Recognition of a cyanobacterial DUF4926 protein by an antibody Fv

A surface that mixes hydrophobic side chains with carboxylates poses a double problem: a binder must shield the former from water without stranding the latter. The target here, a DUF4926 domain-containing protein from Cyanobacteriota, presents such a surface across several strands and their adjoining loops.

Target sequence: MIEPQLFDVIELLVDLPEFNLSLGARGAIVDCYSDGNYEIEFSDRDGETIALCTLSSNQFVVVWQAQTKRWLLVSEQLATVVDRLSEEEQKQVLNFALSLCQK

Starting Fv: VH: EVQLVQSGAEVKKPGSSVKVSCKASGGTFRNSIFSWVRQAPGQGLEWMGGIIVLLDTANYAQKFQGRVTITADESTSTAYMELSSLRSEDTAVYYCARFEPGGSTEISWGQGTLVTVSS VL: NFMLTQPHSVSESPGKTVTISCTRSSGNIGNTNLYWYQQRPGSAPTTVIYRNSNRASGVPDRFSGSIDSSSNSASLTISGLKTEDEADYYCQSLSVGGAIRVFGGGTKLTVL

Predicted complex (target, then binder):
């Protein structure tokens, strides 16, 4: 199971309109709190910080692991997201994936 | 307890280089960000650059780009700053500062290293 | 690029309260964390406030930090001034993942 760690790069799974950030925006984990929340720093192309947000792990997915310096596979990202879903929702995802295999 | 011990004072000639060390104890060295900050006599604090140890990624202030090299050695828990092409205006106290994110955002400071550049 | 501007000096009598300002020239001061350092003569700096308003370990509760987004500034407030508070005080904007690490020019606090 992929646990978010310090300096990992994440992608948002939600909009954060108060920070002018959209789903899919990327940031870096800059603090890991004892309550299981994370501080995420979002920067522009020049490296200037545009937002510092406290997020829970269900608001993002890790896309790059600092410890191993590797990009996570889409399948690894998907497993993390699917693990948050109800059993019924997981069945819907499975059915969609099977329909893609039959094309 | 986090402690930072820097190398001793140095007297250098113009045009030479100096390498200052910063030995860390306590905390988790690889999770640290080290900054190097200097203070000329009677002046304020000036950020020179820093390194994210885990990523081995150094960033430098534009003023020092090309003259400063910042490194870290996990095996000895030591950060280094090397400043080349020294001039008299580089005479200052050089501090290392350790920032360890992850539930604690307290920044620890080394004792400082006086570098005097004179002919 | 931005600057953090502090008054050059402030003074106040023992037992009174002083506020040291730190104003950011451009960009939102709330986008990064703001730190305050104390430097006594002949000594290395020490951390007083981290992340805008949190006191570092061992710092008396008469020290407090705050952010004012409307004036784009931070403040260090020291109440019940003591002679040992006489020092230079620096603010710093610190970004862990970004390239921005900017110090204010420093404020000399005199306790008369």
């Amino acid at each position: 199971m992929i646990e978010p760690q310090l300096f990992d790069v994440i992608e948002l799974l939600v909009d954060l309109p108060e920070f002018n950030l959209s789903l899919g925006a990327r940031g870096a984990i800059v603090d890991c709190y004892s309550d299981g929340n994370y501080e995420i720093e979002f920067s522009d192309r020049d490296g200037e910080t545009i937002a510092l947000c406290t997020l829970s792990s269900n608001q993002f997915v890790v896309v790059w692991q600092a410890q191993t310096k590797r990009w996570l596979l889409v399948s690894e990202q998907l497993a993390t997201v699917v693990d948050r879903l109800s059993e019924e929702e997981q069945k819907q995802v499975l059915n969609f994936a099977l329909s893609l295999c039959q094309k | 307890e986090v402690q930072l011990v820097q190398s001793g004072a140095e007297v250098k000639k113009p045009g030479s280089s100096v390498k200052v060390s910063c030995k860390a104890s306590g905390g988790t060295f690889r999770n640290s960000i080290f900054s190097w900050v200097r203070q000329a006599p009677g002046q304020g604090l000036e950020w020179m650059g820093g390194i994210i140890v885990l990523l081995d990624t150094a960033n430098y202030a534009q003023k020092f780009q090309g003259r400063v090299t910042i490194t870290a050695d996990e095996s000895t828990s030591t950060a280094y700053m090397e400043l080349s092409s020294l001039r008299s205006e580089d005479t200052a106290v050089y501090y290392c500062a350790r920032f360890e994110p992850g539930g604690s955002t307290e920044i620890s400071w080394g004792q400082g290293t006086l570098v005097t550049v004179s002919s | 690029n931005f600057m953090l501007t502090q008054p050059h000096s402030v003074s106040e009598s023992p037992g009174k309260t002083v506020t040291i300002s730190c104003t950011r020239s451009s960009g939102n001061i709330g986008n990064t964390n703001l730190y305050w350092y104390q430097q006594r003569p002949g000594s290395a700096p020490t951390t007083v406030i981290y992340r805008n308003s949190n006191r570092a370990s061992g710092v008396p509760d008469r020290f407090s930090g705050s952010i004012d987004s409307s004036s784009n500034s931070a403040s260090l407030t020291i109440s019940g001034l003591k002679t040992e508070d006489e020092a230079d005080y620096y603010c710093q904007s610190l970004s862990v993942g970004g390239a921005i690490r900017v110090f204010g020019g420093g404020t000399k606090l005199t306790v008369l």

All structures and binding changes come from computational prediction, not from laboratory measurement. Antibody residues are marked HC (heavy chain) or LC (light chain), and unmarked residues belong to the target. Numbering runs sequentially along each chain and follows no antibody scheme.

In the starting design, which is the first lead, the HC covers Leu6, Phe7, Trp64 and Ala66. The LC meets Phe7 and Val30 as well as the acidic Asp31, Glu39, Glu41 and Glu48.

1. The combination of HC Leu55 to Gly, LC Thr32 to Pro and LC Ala99 to Val is likely a large setback. In the current lead, HC Leu55 rests on Trp64 and Ala66, LC Thr32 lies against Thr49, and LC Ala99 grazes Gly47. The mutant has no reliable bound structure. Glycine removes a hydrophobic side chain and proline may distort CDR-L1, but their effects cannot be separated.

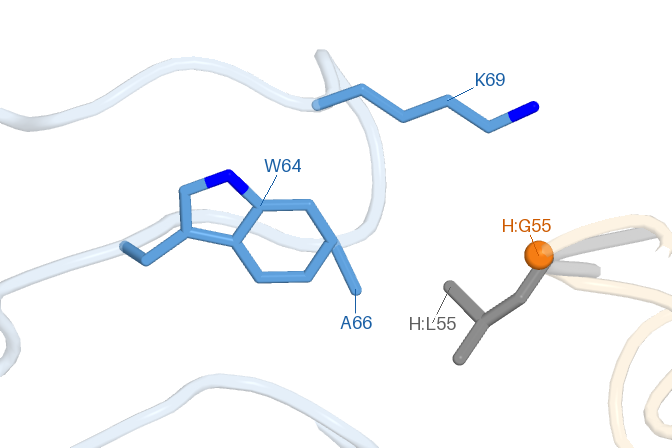
HC Leu55 to Gly, overlaid on the lead's pose near Trp64, Ala66 and Lys69, with the old side chain gray, the new one orange and target residues blue. These views use one predicted model apiece and draw its polar contacts as dashes; the text goes by what most predictions agree on, which may be fewer bonds.

2. The model estimates that LC Arg51 to Tyr greatly diminishes binding. This CDR-L2 arginine forms salt bridges with Asp31 and Glu39 and a hydrogen bond to target Tyr33, whereas the mutant cannot be placed with confidence. A neutral ring presumably leaves the acidic patch without its countercharge.

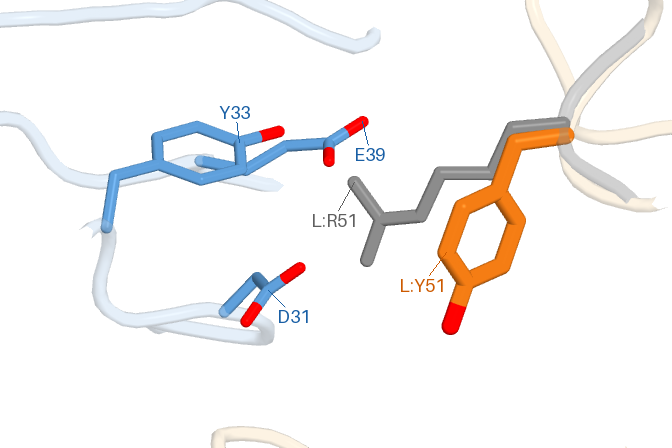
LC Arg51 to Tyr, overlaid on the lead's pose near target Asp31, Tyr33 and Glu39.

3. Relative to the current lead, LC Val96 to Asp makes the predicted interaction much weaker. The valine, in CDR-L3, sits against Phe7 and Val30, and no convincing complex emerges with aspartate. The likely cost is burying a charge on hydrophobic ground, close to the like-charged Glu41.

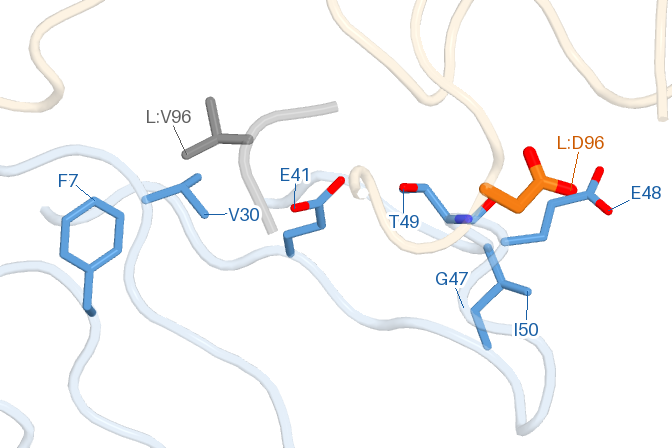
LC Val96 to Asp, overlaid on the lead's pose near Phe7, Val30 and Glu41.

4. HC Thr105 to Lys with LC Gly97 to Phe is likely a large improvement. In CDR-H3, a threonine that only brushes Asp31 gives way to a lysine that forms a salt bridge with it. LC Phe97 keeps the glycine's backbone hydrogen bond to Glu41 and adds packing against Phe7 and Ala28. The HC Leu54 backbone also gains a hydrogen bond to Lys69. Charge pairing and hydrophobic burial may both contribute, and this mutant becomes the current lead.

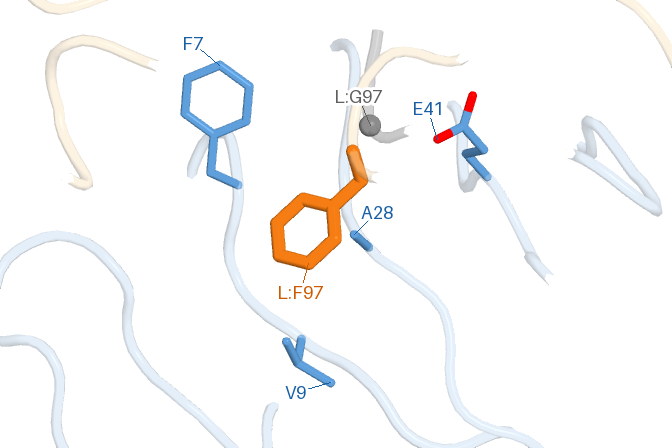
LC Gly97 to Phe beside Phe7, Val9, Ala28 and Glu41.

5. By the model's estimate, HC Asn31 to Val with LC Ser95 to Phe diminishes binding. The valine touches Leu6 just as the asparagine does. The clearer change is in CDR-L3, where the serine's hydrogen bond to Thr49 becomes a nonpolar contact. That site may prefer a small hydroxyl side chain, though neither mutation is tested alone.

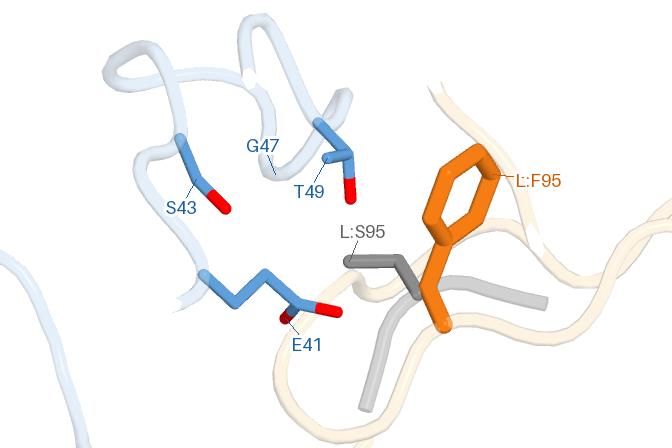
LC Ser95 to Phe with Glu41, Ser43, Gly47 and Thr49.

6. Compared with the current lead, HC Pro101 to Leu is predicted to weaken the interaction sharply. The proline lies against Phe7, while the mutant's position on the target is uncertain. Since leucine is also hydrophobic, the proline's compact shape or its restraint of CDR-H3 probably matters.

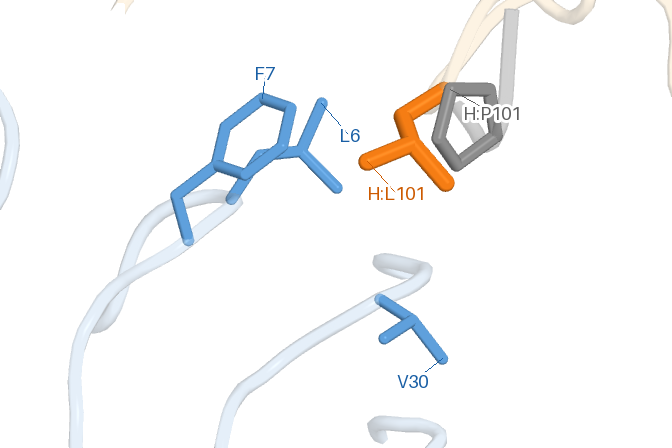
HC Pro101 to Leu near Leu6, Phe7 and Val30.

7. HC Leu54 to His is likely a severe setback. This CDR-H2 leucine contacts Phe7 and Gln67, with its backbone bonded to Lys69. The histidine mutant yields no trustworthy arrangement. A rigid, polar ring may suit the space beside Phe7 less well than an aliphatic chain.

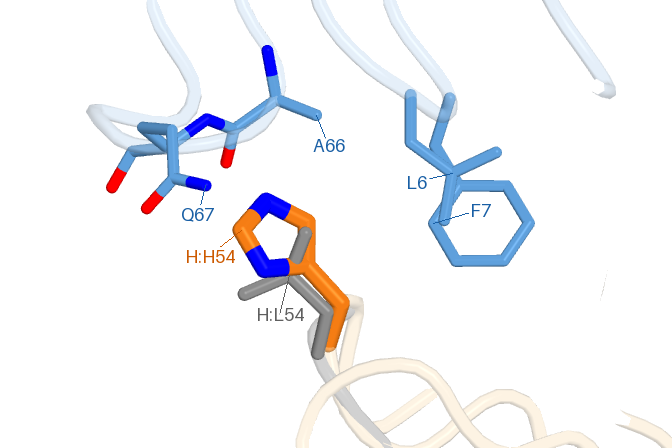
HC Leu54 to His, overlaid on the lead's pose near Leu6, Phe7, Ala66 and Gln67.

8. The model estimates that HC Arg30 to Lys, LC Asn31 to Tyr and LC Leu94 to Asp together reduce binding. The tyrosine retains the asparagine's contact with Ile50, reaches Phe19 and Ala51, and makes hydrogen bonds with the Glu18 and Leu52 backbones. LC Arg51 also gains a salt bridge to Asp31. Against this, marginal contacts vanish: those of HC Arg30 with Gln67 and of LC Leu94 with Glu41 and Thr49. The contacts do not explain the decline, although a new carboxylate near this acidic face may be costly.

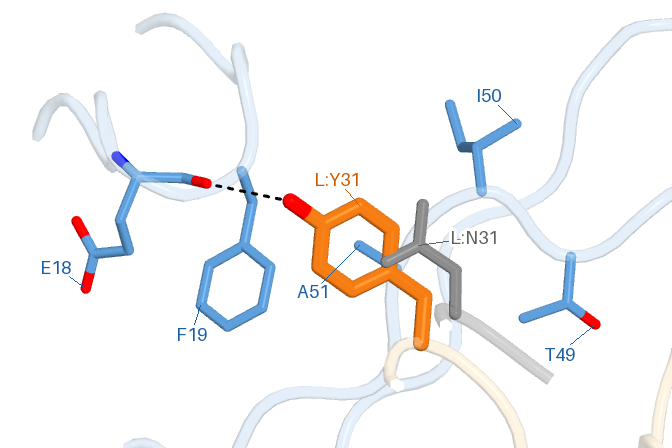
LC Asn31 to Tyr among Glu18, Phe19, Ile50 and Ala51.

9. Relative to the current lead, LC Asn33 to Tyr makes the computed interaction stronger. Both side chains reach from CDR-L1 to Leu52, but the ring plausibly covers it better. LC Ser95 gains a hydrogen bond to the Thr49 backbone, and LC Arg51 shifts its salt bridge from Glu39 to Asp31. The mutation is carried forward.

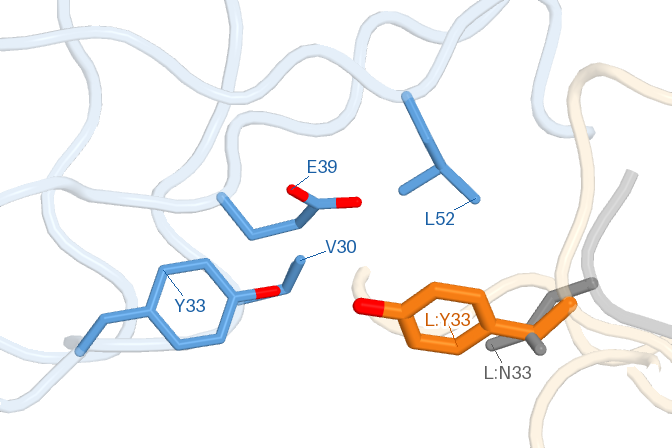
LC Asn33 to Tyr facing target Val30, Tyr33, Glu39 and Leu52.

10. HC Arg30 to Ser with LC Tyr33 to Leu is likely a setback. Neither HC side chain holds a lasting contact, and LC Leu33 still meets Leu52. CDR-L3 gains backbone hydrogen bonds to Glu41 and Gly47, and LC Arg51 swings back from Asp31 to Glu39, but HC Pro101 leaves Leu6 and LC Asn31 leaves Ala51. Loss of the broad ring is a plausible cause, though an indirect effect of the HC mutation is not excluded.

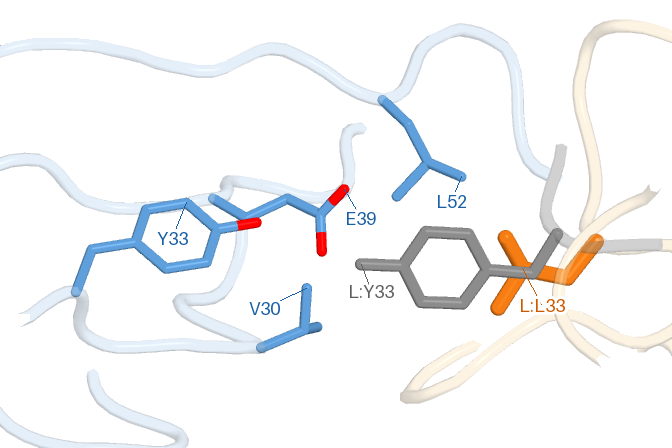
LC Tyr33 to Leu with target Val30, Tyr33, Glu39 and Leu52.

11. In the model's estimate, combining LC Tyr33 to Ala, LC Phe97 to Arg and LC Gly98 to Gln lowers binding. The alanine scarcely reaches Leu52, and the arginine keeps Ala28 and the backbone bond to Glu41 but gives up Phe7. LC Ser95 also loses its bond to the Thr49 backbone. Closer contact of the glutamine with Gly47, and of HC Lys105 with Asp31, apparently cannot replace the lost aromatic packing.

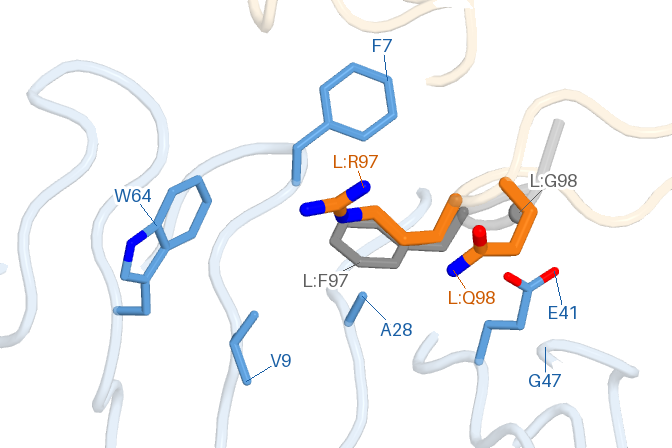
LC Phe97 to Arg and LC Gly98 to Gln near Phe7, Ala28, Glu41 and Gly47.

12. Against the current lead, HC Arg30 to Ser with LC Thr32 to Asn is expected to weaken the interaction. The HC position again stays clear of the target. The threonine sits against Thr49, whereas the asparagine only skims Thr49 and Leu52. Neighboring LC Asn31 loses Ala51 and its hydrogen bond to the Ile50 backbone, and LC Phe2 leaves Glu48. Although LC Phe97 picks up Val30, the pattern suggests a less well seated CDR-L1.

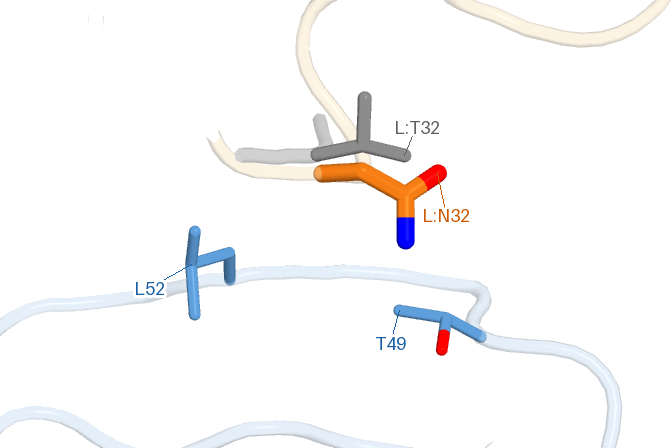
LC Thr32 to Asn beside Thr49 and Leu52.

13. Together, HC Leu54 to Tyr, LC Arg51 to Asn and LC Val96 to Ser are likely a major setback. The asparagine forfeits the salt bridge to Asp31, and the serine keeps a backbone bond to Glu41 but releases Val30. The tyrosine adds Ala66 and Gln67 to its Phe7 contact, while HC Ile33 loses Phe7 and the Lys69 bond passes to HC Leu55. Both LC positions are sensitive in single mutants, so the tyrosine's share is unclear.

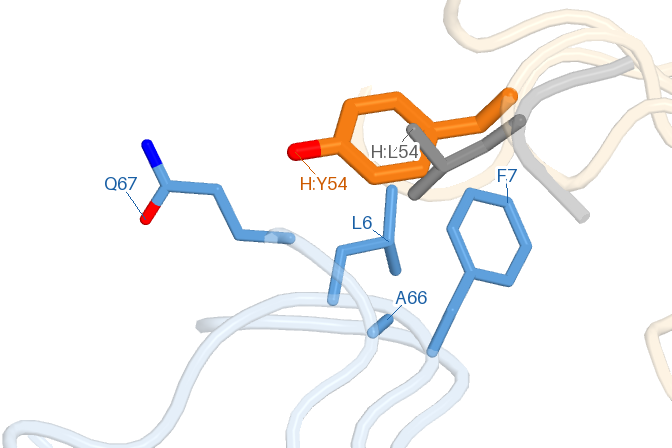
HC Leu54 to Tyr with Leu6, Phe7, Ala66 and Gln67.

14. The model estimates that HC Leu54 to Phe, LC Thr32 to Ser and LC Tyr33 to Phe jointly cause a steep fall in binding. HC Phe54 keeps Phe7 and Lys69 and adds Ala66, yet HC Ile33 and HC Ile52 lose Phe7, and HC Asn31 loses Leu6. LC Ser32 lets go of Thr49, while LC Phe33 keeps Leu52 and adds Glu39. The bulky HC ring may displace its neighbors, a cost that new CDR-L3 contacts seem not to repay, but the LC mutations could also contribute.

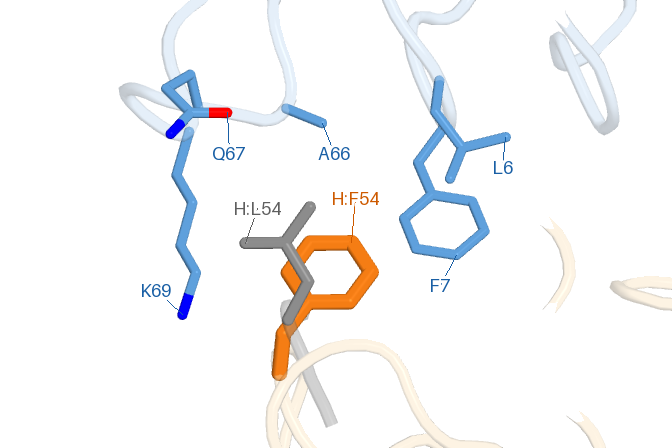
HC Leu54 to Phe near Leu6, Phe7, Ala66 and Lys69.

15. Relative to the current lead, HC Leu54 to Met, LC Tyr33 to Trp and LC Arg101 to Met make the predicted interaction stronger. HC Met54 lacks the backbone bond to Lys69 but spans Phe7, Ala66 and Gln67 without dislodging its neighbors, perhaps because it is flexible. LC Trp33 extends the Leu52 contact to Val30 and Glu39. LC position 101 has no persistent contact before or after. LC Asn31 trades its Ile50 backbone bond for packing against Phe19, and LC Ile100 gains Glu48. The credit cannot be divided, and all three mutations enter the current lead.

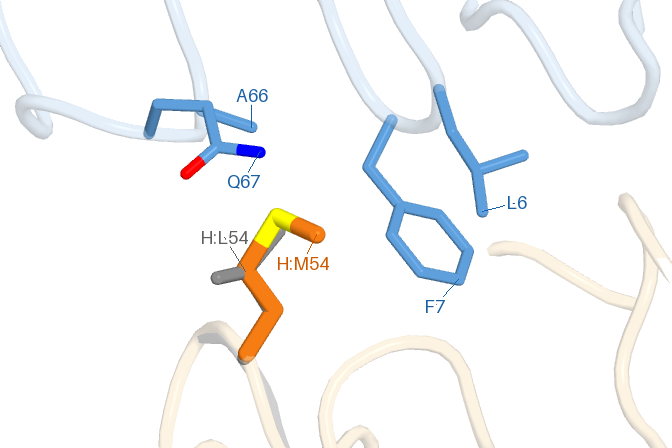
HC Leu54 to Met beside Leu6, Phe7, Ala66 and Gln67.

16. LC Phe97 to Leu is likely a wash. Leucine preserves the contacts with Phe7 and Ala28 and the backbone bond to Glu41, exchanging Val9 for Val30. Hydrophobic bulk thus seems to matter more here than aromaticity. The current lead keeps phenylalanine.

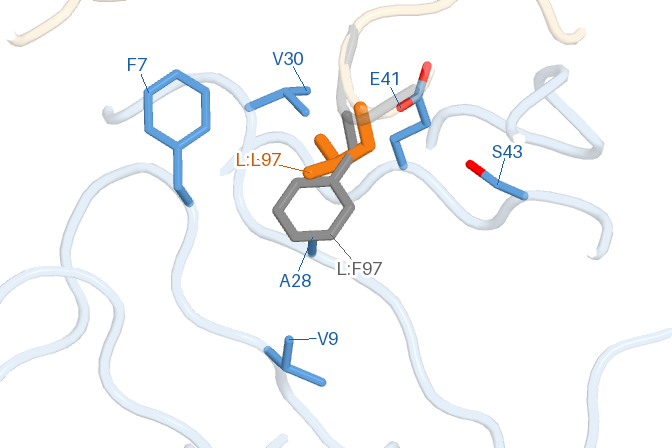
LC Phe97 to Leu among Phe7, Val9, Ala28, Val30 and Glu41.

The best design is mutant 15, predicted to bind far better than the starting Fv. It carries HC Leu54 to Met, HC Thr105 to Lys, LC Asn33 to Trp, LC Gly97 to Phe and LC Arg101 to Met.

Final Fv: VH: EVQLVQSGAEVKKPGSSVKVSCKASGGTFRNSIFSWVRQAPGQGLEWMGGIIVMLDTANYAQKFQGRVTITADESTSTAYMELSSLRSEDTAVYYCARFEPGGSKEISWGQGTLVTVSS VL: NFMLTQPHSVSESPGKTVTISCTRSSGNIGNTWLYWYQQRPGSAPTTVIYRNSNRASGVPDRFSGSIDSSSNSASLTISGLKTEDEADYYCQSLSVFGAIMVFGGGTKLTVL

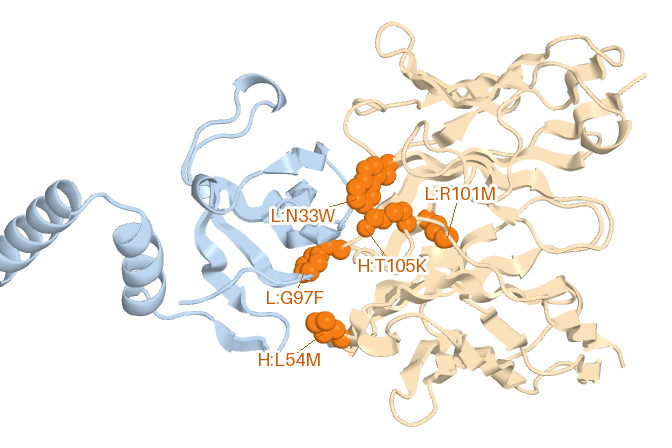
The whole final complex, with the target pale blue, the binder pale orange and side chains that differ from the start as orange spheres.

For this target, the predictions favor close hydrophobic cover of Phe7 and its surroundings, supplied by HC Ile33, HC Ile52, HC Pro101, LC Val96 and phenylalanine or leucine at LC 97. They favor a flexible, nonpolar chain at HC 54, with HC Leu55 left against Trp64, and tyrosine or tryptophan at LC 33 over Leu52. Asp31 is best met by positive charge from LC Arg51 and HC Lys105, Glu41 by the CDR-L3 backbone, and Thr49 by the small hydroxyl-bearing LC Ser95 and LC Thr32. The clearest changes to avoid are removing the charge of LC Arg51, placing a carboxylate at LC 96, exchanging HC Pro101 for leucine and putting histidine at HC 54. Larger rings at HC 54, bulk at LC 95 and replacements for LC Thr32 also look unfavorable, though that evidence comes only from combined mutations.